# Reshaping a minibinder against dihydroneopterin aldolase

The target was bacterial dihydroneopterin aldolase.

Target sequence: MKIDIEGLEFKCIIGILDFERVKKQKVIINLSFEYDFSNDKFIDYSEVVDLIKQTMKKEKFQLIEDAVLYLTELLNQTYEIKNLKLKISKPTILKDCIVSLSN

Starting binder sequence: SLSRRGRRLVREFEEAARRKDPVKMFRAIREARRDLEAMKAFLRALKRYRGSFSDEPDELYRRLAEKKALRYYRRLSQ

Backbone model:
């Protein structure tokens, strides 16, 4: 079974610049993973969303790389999943493009 | 009774819980997934930490750890 969570959008503190440490920025998170449904395993995608949002708000990551690596490890340790693909985008940091980093 | 490995994993879990480190908490539970006595010890520790995770993200981590340990406990108790 595969879960896709697309366009998860919220504001949080992220980045190294002085203004980034105090002003929340919009982030967009896209992820997918596979899990074995047949073993009485249920993955509540609302729970996954809440875990990601609360962790991003708590950690106030400086580097997007750190956020991608931390969330990747957290999700793999929390859930029995495989092939986790995770992308974090900062759509407002540059005027003419969206910057994204992926695991 | 807990094995030597089981006691180590329980100590690692308790340290991670004190430091509010969900990655290490979940790792310890997963590493002990075949150890019924370790699951019992994790569940007892999680009861002791109730209320110590008063902030929303830390309480979420405690609830998820308890859910994960309980799932392994039920599998091992069959």
């Amino acid at each position: 079974m595969k879960i896709d969570i697309e366009g998860l959008e919220f504001k949080c503190i992220i980045g190294i610049l002085d203004f980034e440490r105090v002003k929340k920025q919009k982030v967009i998170i896209n992820l997918s993973f596979e899990y074995d449904f047949s073993n009485d395993k249920f993955i509540d995608y609302s729970e996954v969303v809440d875990l990601i949002k609360q962790t991003m708000k708590k950690e106030k990551f400086q580097l997007i790389e750190d956020a991608v690596l931390y969330l990747t490890e957290l999700l793999n340790q929390t859930y029995e999943i495989k092939n986790l693909k995770l992308k974090i985008s900062k759509p407002t940091i540059l005027k003419d493009c969206i910057v994204s980093l992926s695991n | 009774s807990l094995s030597r490995r089981g006691r180590r994993l329980v100590r690692e879990f308790e340290e991670a819980a004190r430091r509010k480190d969900p990655v290490k908490m979940f790792r310890a539970i997963r590493e002990a997934r075949r150890d019924l006595e370790a699951m019992k010890a994790f569940l007892r520790a999680l009861k002791r930490y109730r209320g110590s995770f008063s902030d929303e993200p830390d309480e979420l981590y405690r609830r998820l750890a308890e859910k994960k340990a309980l799932r392994y406990y039920r599998r091992l108790s069959q």

All structures and outcomes here were computed rather than measured, with binding predicted from a model's interface score.

## 1. Positions 23, 61 and 68

Lysine in place of Val23, with glutamates in place of Tyr61 and Lys68, was far inferior by the score to the starting binder, which remained the baseline. The mutant could not be placed reliably. Val23 had rested against the target's Tyr70, Glu73 and Leu74, while Tyr61 and Lys68 had hydrogen-bonded to its Thr55 and Thr78 backbone, respectively. The new charges probably suited these partly nonpolar sites poorly.

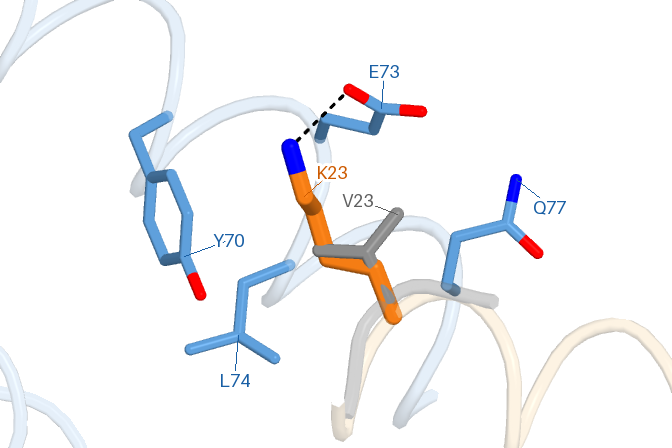
Lysine (orange) in place of Val23 (gray), with target Tyr70, Glu73, Leu74 and Gln77 (blue). The close-ups each come from a single predicted structure, whose polar contacts are dashed; the text follows the consensus of the predictions, so the two can differ.

## 2. Positions 27 and 56

Valine in place of Arg27 and methionine in place of Glu56 brought a large predicted loss, with no dependable binding geometry. Arg27 had formed a salt bridge with target Glu73, which valine cannot do. Losing it may have outweighed any relief from removing the negative charge near target Asp50.

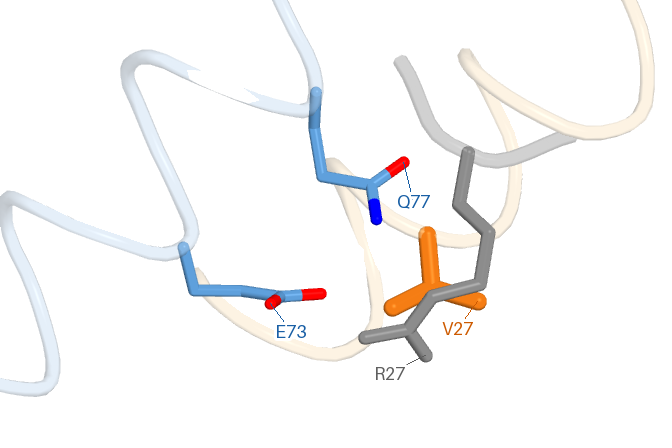
Valine in place of Arg27, with target Glu73 and Gln77.

## 3. Positions 20, 23 and 27

With arginine in place of Lys20, aspartate in place of Val23 and glycine in place of Arg27, predicted affinity decreased sharply. No convincing complex emerged. Target Glu73 would have lost its positive partner and gained a negative neighbour, a plausible source of repulsion.

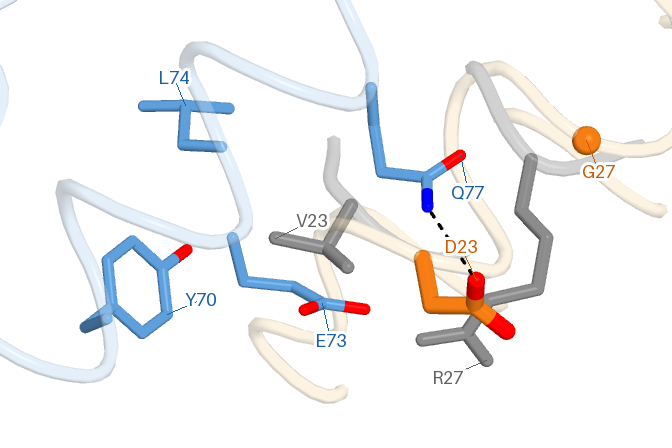
Aspartate in place of Val23 and glycine in place of Arg27, with target Tyr70, Glu73, Leu74 and Gln77.

## 4. Positions 22, 57 and 75

Phenylalanine in place of Pro22, glutamine in place of Pro57 and histidine in place of Arg75 were together predicted to be harmful. Gln57 gained a hydrogen bond to target Gln54, but Phe22 lost proline's contact with target Leu74. His75, shorter than arginine and mostly neutral, lost the salt bridge to target Glu80. The losses apparently outweighed the gains.

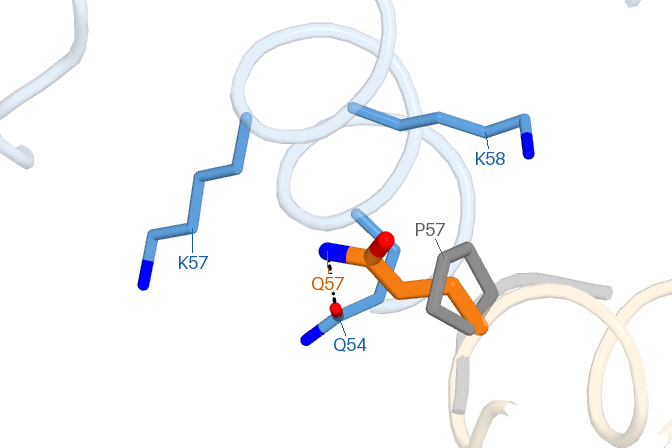
Glutamine in place of Pro57, with target Gln54, Lys57 and Lys58.

## 5. Positions 26 and 32

A mutant with glutamine in place of Phe26 and glycine in place of Ala32 was superior by the score and became the baseline. Gln26 kept the ring's contacts with target Gln77 and Thr78 but no longer reached Leu74, and binder Tyr72 lost its hydrogen bond to target Glu80. An amide may suit those two polar neighbours better, although Gly32, which made no lasting target contact, could also have contributed.

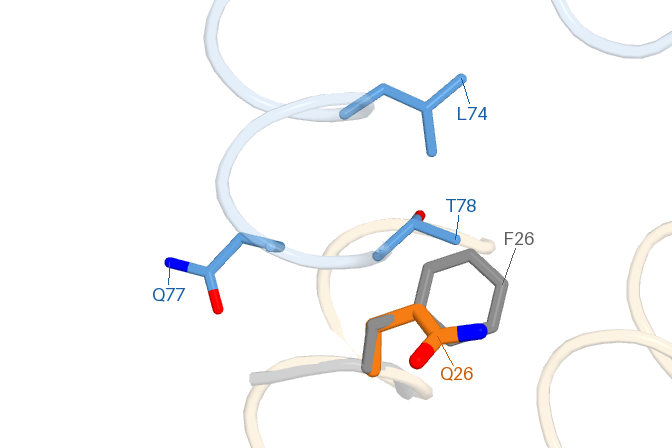
Glutamine in place of Phe26, with target Leu74, Gln77 and Thr78.

## 6. Positions 20 and 75

Aspartate in place of Lys20 and tryptophan in place of Arg75 were predicted to be very harmful, leaving the binder's placement uncertain. Lys20 had bonded to target Lys58 through a backbone hydrogen bond. Arg75, though close to the target's positive Lys41, had paired with its Glu80, an attraction that neutral tryptophan presumably could not replace.

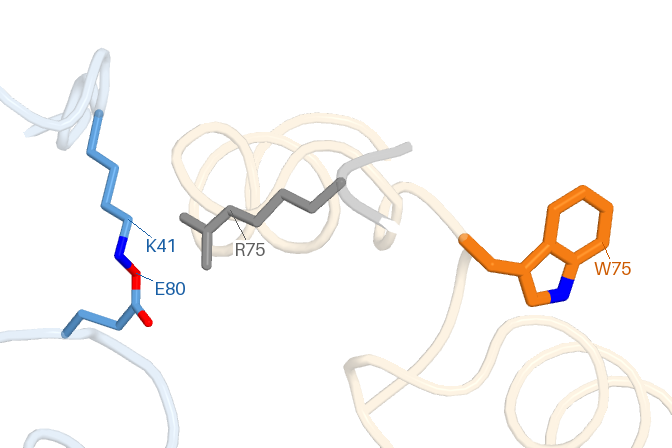
Tryptophan in place of Arg75, overlaid on the baseline's pose, with target Lys41 and Glu80.

## 7. Positions 56 and 64

Methionine in place of Glu56 and arginine in place of Leu64 greatly decreased predicted affinity. The model found no trustworthy arrangement. Leu64 had nestled among target Glu47, Leu51 and Thr78, where a long, charged side chain may not fit. Met56 had also appeared in mutant 2, however, and could share the blame.

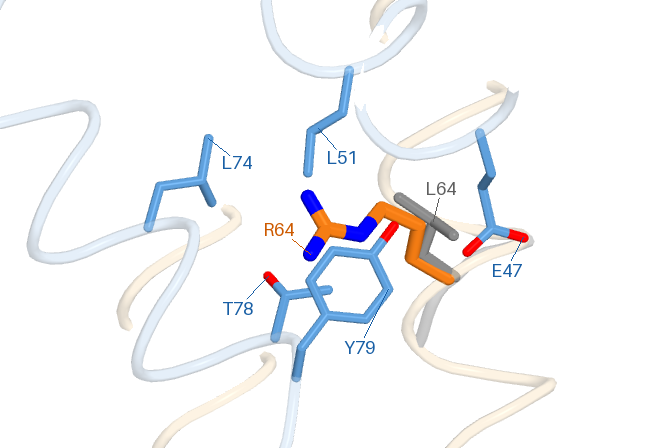
Arginine in place of Leu64, overlaid on the baseline's pose, with target Glu47, Leu51, Leu74, Thr78 and Tyr79.

## 8. Positions 60 and 64

Lysine in place of Leu60 and phenylalanine in place of Leu64 gave a mutant far inferior by the score, with no reliable docking. Both leucines had touched target Leu51. A charge at one position and a bulky ring at the other probably disturbed this nonpolar fit.

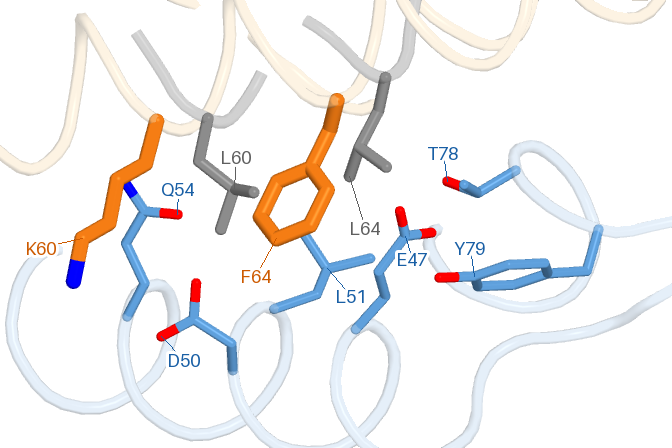
Lysine in place of Leu60 and phenylalanine in place of Leu64, with target residues including Glu47, Asp50, Leu51 and Gln54.

## 9. Positions 36 and 54

Lysines in place of the binder's Leu36 and Ser54 produced a predicted gain, and both entered the baseline. Neither position consistently touched the target before or after. Elsewhere in the binder, Tyr72 regained its hydrogen bond to target Glu80, Glu56 no longer sat close to target Asp50, and Tyr61 lost contact with target Lys58. The benefit may have been indirect, perhaps through reduced repulsion.

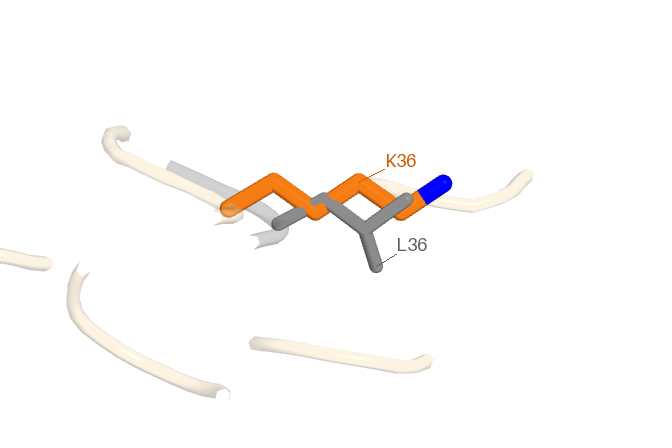
Lysine in place of Leu36, with no target residue close enough to draw.

## 10. Positions 24 and 69

Glycine in place of Lys24 and valine in place of Ala69 were predicted to be harmless but no improvement, so the baseline stood. Both positions stayed clear of the interface. The bond from binder Tyr72 to target Glu80 disappeared again, suggesting that it mattered little.

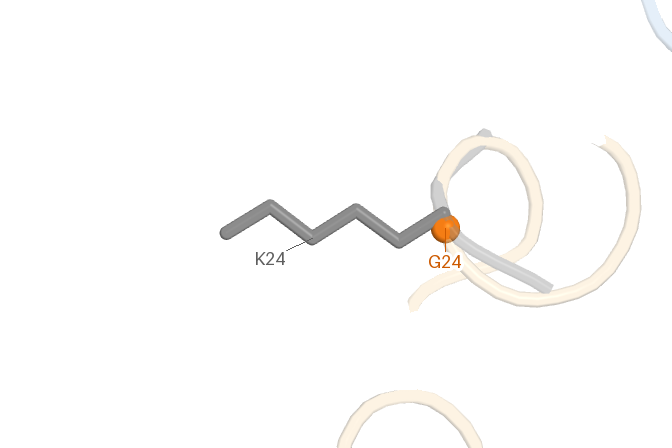
Glycine in place of Lys24, with no target residue in drawing range.

## 11. Positions 57 and 71

Glutamate in place of Pro57 and lysine in place of Arg71 led to a predicted loss. Glu57 still lay against target Gln54 and Lys58, while Lys71 exchanged arginine's hydrogen bond to the backbone of target Asp40 for a salt bridge with that residue. These contacts did not explain the decline, though proline's rigidity may have helped shape its helix.

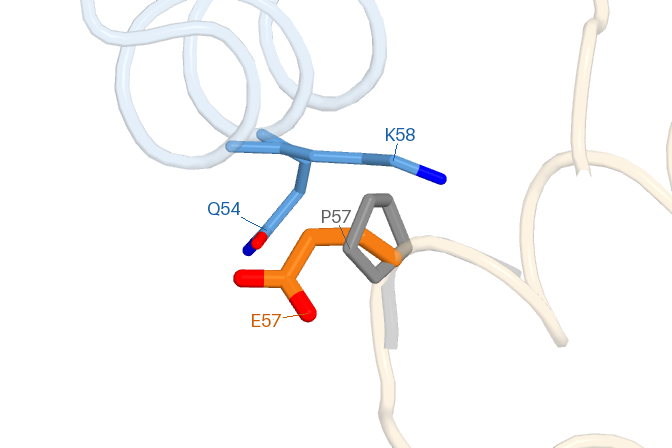
Glutamate in place of Pro57, with target Gln54 and Lys58.

## 12. Positions 62 and 69

With phenylalanine in place of Arg62 and valine in place of Ala69, predicted affinity decreased. Neither position engaged the target steadily in either form, and binder Tyr61 even regained contact with target Lys58. The contacts left this result unexplained.

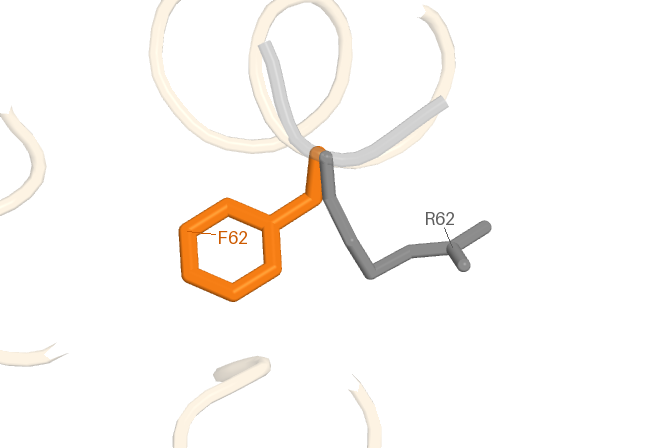
Phenylalanine in place of Arg62, with no target residue near enough to show.

## 13. Positions 24, 59 and 62

Glycine in place of Lys24, lysine in place of Glu59 and phenylalanine in place of Arg62 were jointly predicted to be helpful, and all joined the baseline. None of these positions held a target contact, and binder Arg30 lost a hydrogen bond to the backbone of target Asn76, so the contacts offered no explanation. Lys59 was the only replacement not tried before, but it was never tested alone.

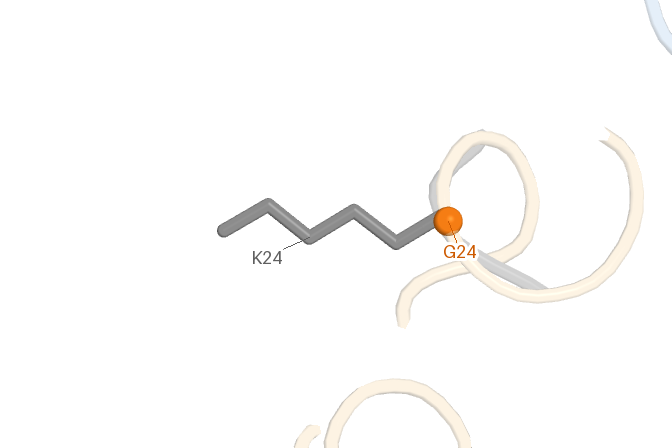
Glycine in place of Lys24, with no target residue close enough to appear.

## 14. Positions 57 and 61

Glutamate in place of Pro57 and histidine in place of Tyr61 caused a large predicted loss. Glu57 kept proline's contacts. Tyr61 had leaned on target Leu51 and hydrogen-bonded to target Thr55, whereas the smaller histidine only grazed them. That shorter reach may explain why the decline exceeded that of mutant 11, which also carried Glu57.

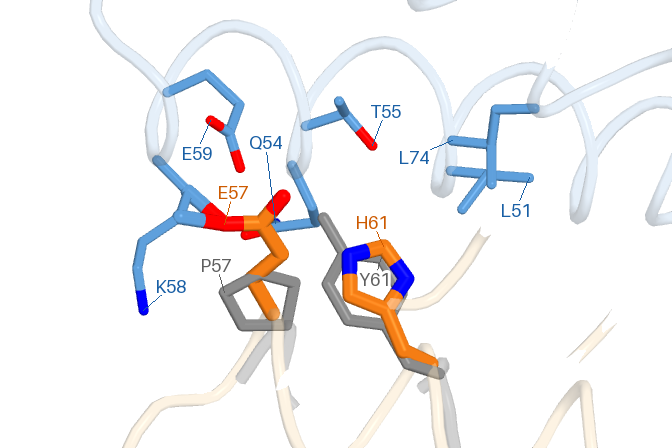
Glutamate in place of Pro57 and histidine in place of Tyr61, with target residues including Leu51, Gln54, Thr55 and Lys58.

## 15. Positions 1, 5 and 69

Glycine in place of Ser1, glutamate in place of Arg5 and valine in place of Ala69 left predicted affinity essentially unchanged and were not kept. Consistent with this, neither the old nor the new residues made persistent contact with the target.

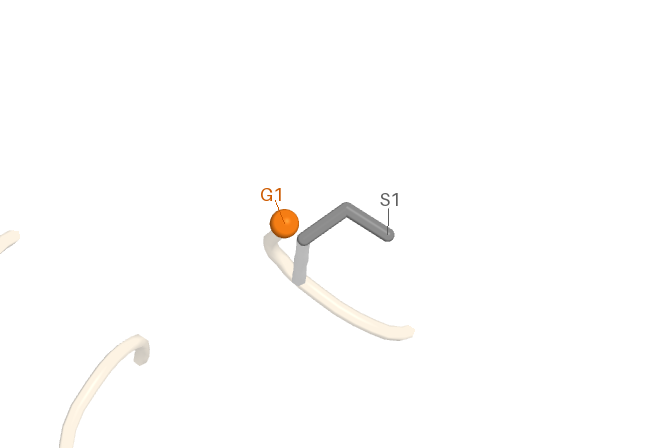
Glycine in place of Ser1, with no target residue near enough to draw.

## 16. Positions 21 and 72

Serine in place of Asp21 and arginine in place of Tyr72 made the binder inferior by the score. Ser21 lost a faint contact with target Tyr70. Arg72 formed a salt bridge with target Glu80, which tyrosine had only brushed, but binder Arg75 lost its own bridge there, and binder Leu64 parted from target Thr78. The two arginines may have competed for one partner.

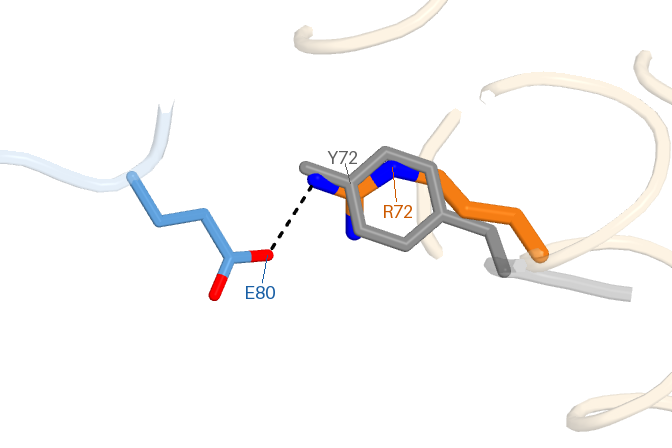
Arginine in place of Tyr72, with target Glu80.

## 17. Positions 22, 27 and 68

Tyrosine in place of Pro22, glycine in place of Arg27 and arginine in place of Lys68 decreased predicted affinity steeply, and no credible complex was modelled. The original residues had respectively touched the target's Leu74, paired with its Glu73, and hydrogen-bonded to its backbone at Gln77 and Thr78. Larger side chains at positions 22 and 68, or the missing charge at 27, could each have contributed.

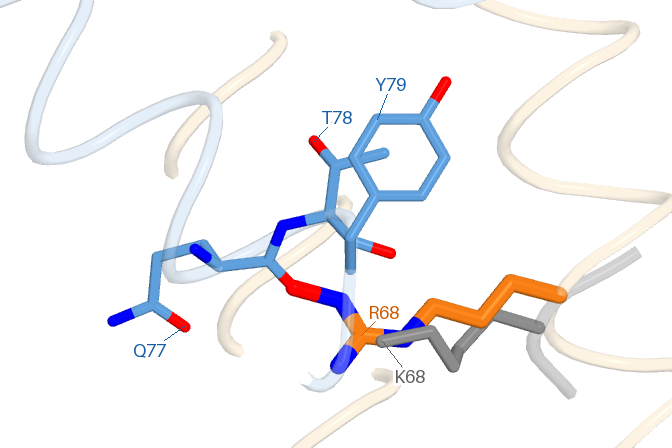
Arginine in place of Lys68, with target Gln77, Thr78 and Tyr79.

## What the predictions favor

Mutant 13 was the best design, far superior by the score to the start. It carried Gly24, Gln26, Gly32, Lys36, Lys54, Lys59 and Phe62, of which only Gln26 steadily touched the target.

Final binder sequence: SLSRRGRRLVREFEEAARRKDPVGMQRAIREGRRDKEAMKAFLRALKRYRGSFKDEPDKLYFRLAEKKALRYYRRLSQ

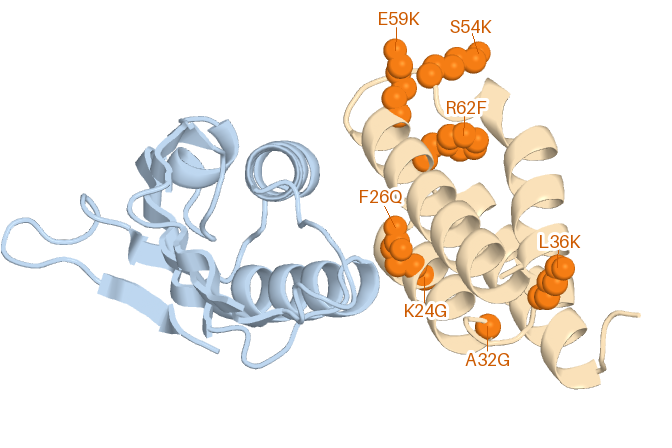
The final complex, with the target pale blue, the binder pale orange and side chains that differ from the start as orange spheres.

The predictions favor an interface carried by the binder's second and fourth helices. On the second, compact nonpolar Pro22 and Val23 cover target Leu74, while polar Gln26 meets target Gln77 and Thr78. On the fourth, Leu60, Tyr61 and Leu64 surround target Leu51, with tyrosine long enough to hydrogen-bond to target Thr55, and Pro57 rests against target Gln54 and Lys58.

Around this core, they favor complementary charges: binder Arg27, Lys67 and Arg75 opposite target Glu73, Glu47 and Glu80, and binder Asp58 opposite target Lys58. Binder Lys68 supplies hydrogen bonds to the target's backbone.

Because replacements always came in groups, lessons about single positions remain inferences. Still, the predictions argue against adding charge or bulk to the nonpolar core, shortening Tyr61, removing Arg27 or Arg75, or offering target Glu80 a second arginine. They favor keeping these anchors and exploring positions outside the interface, where most of the retained replacements lay.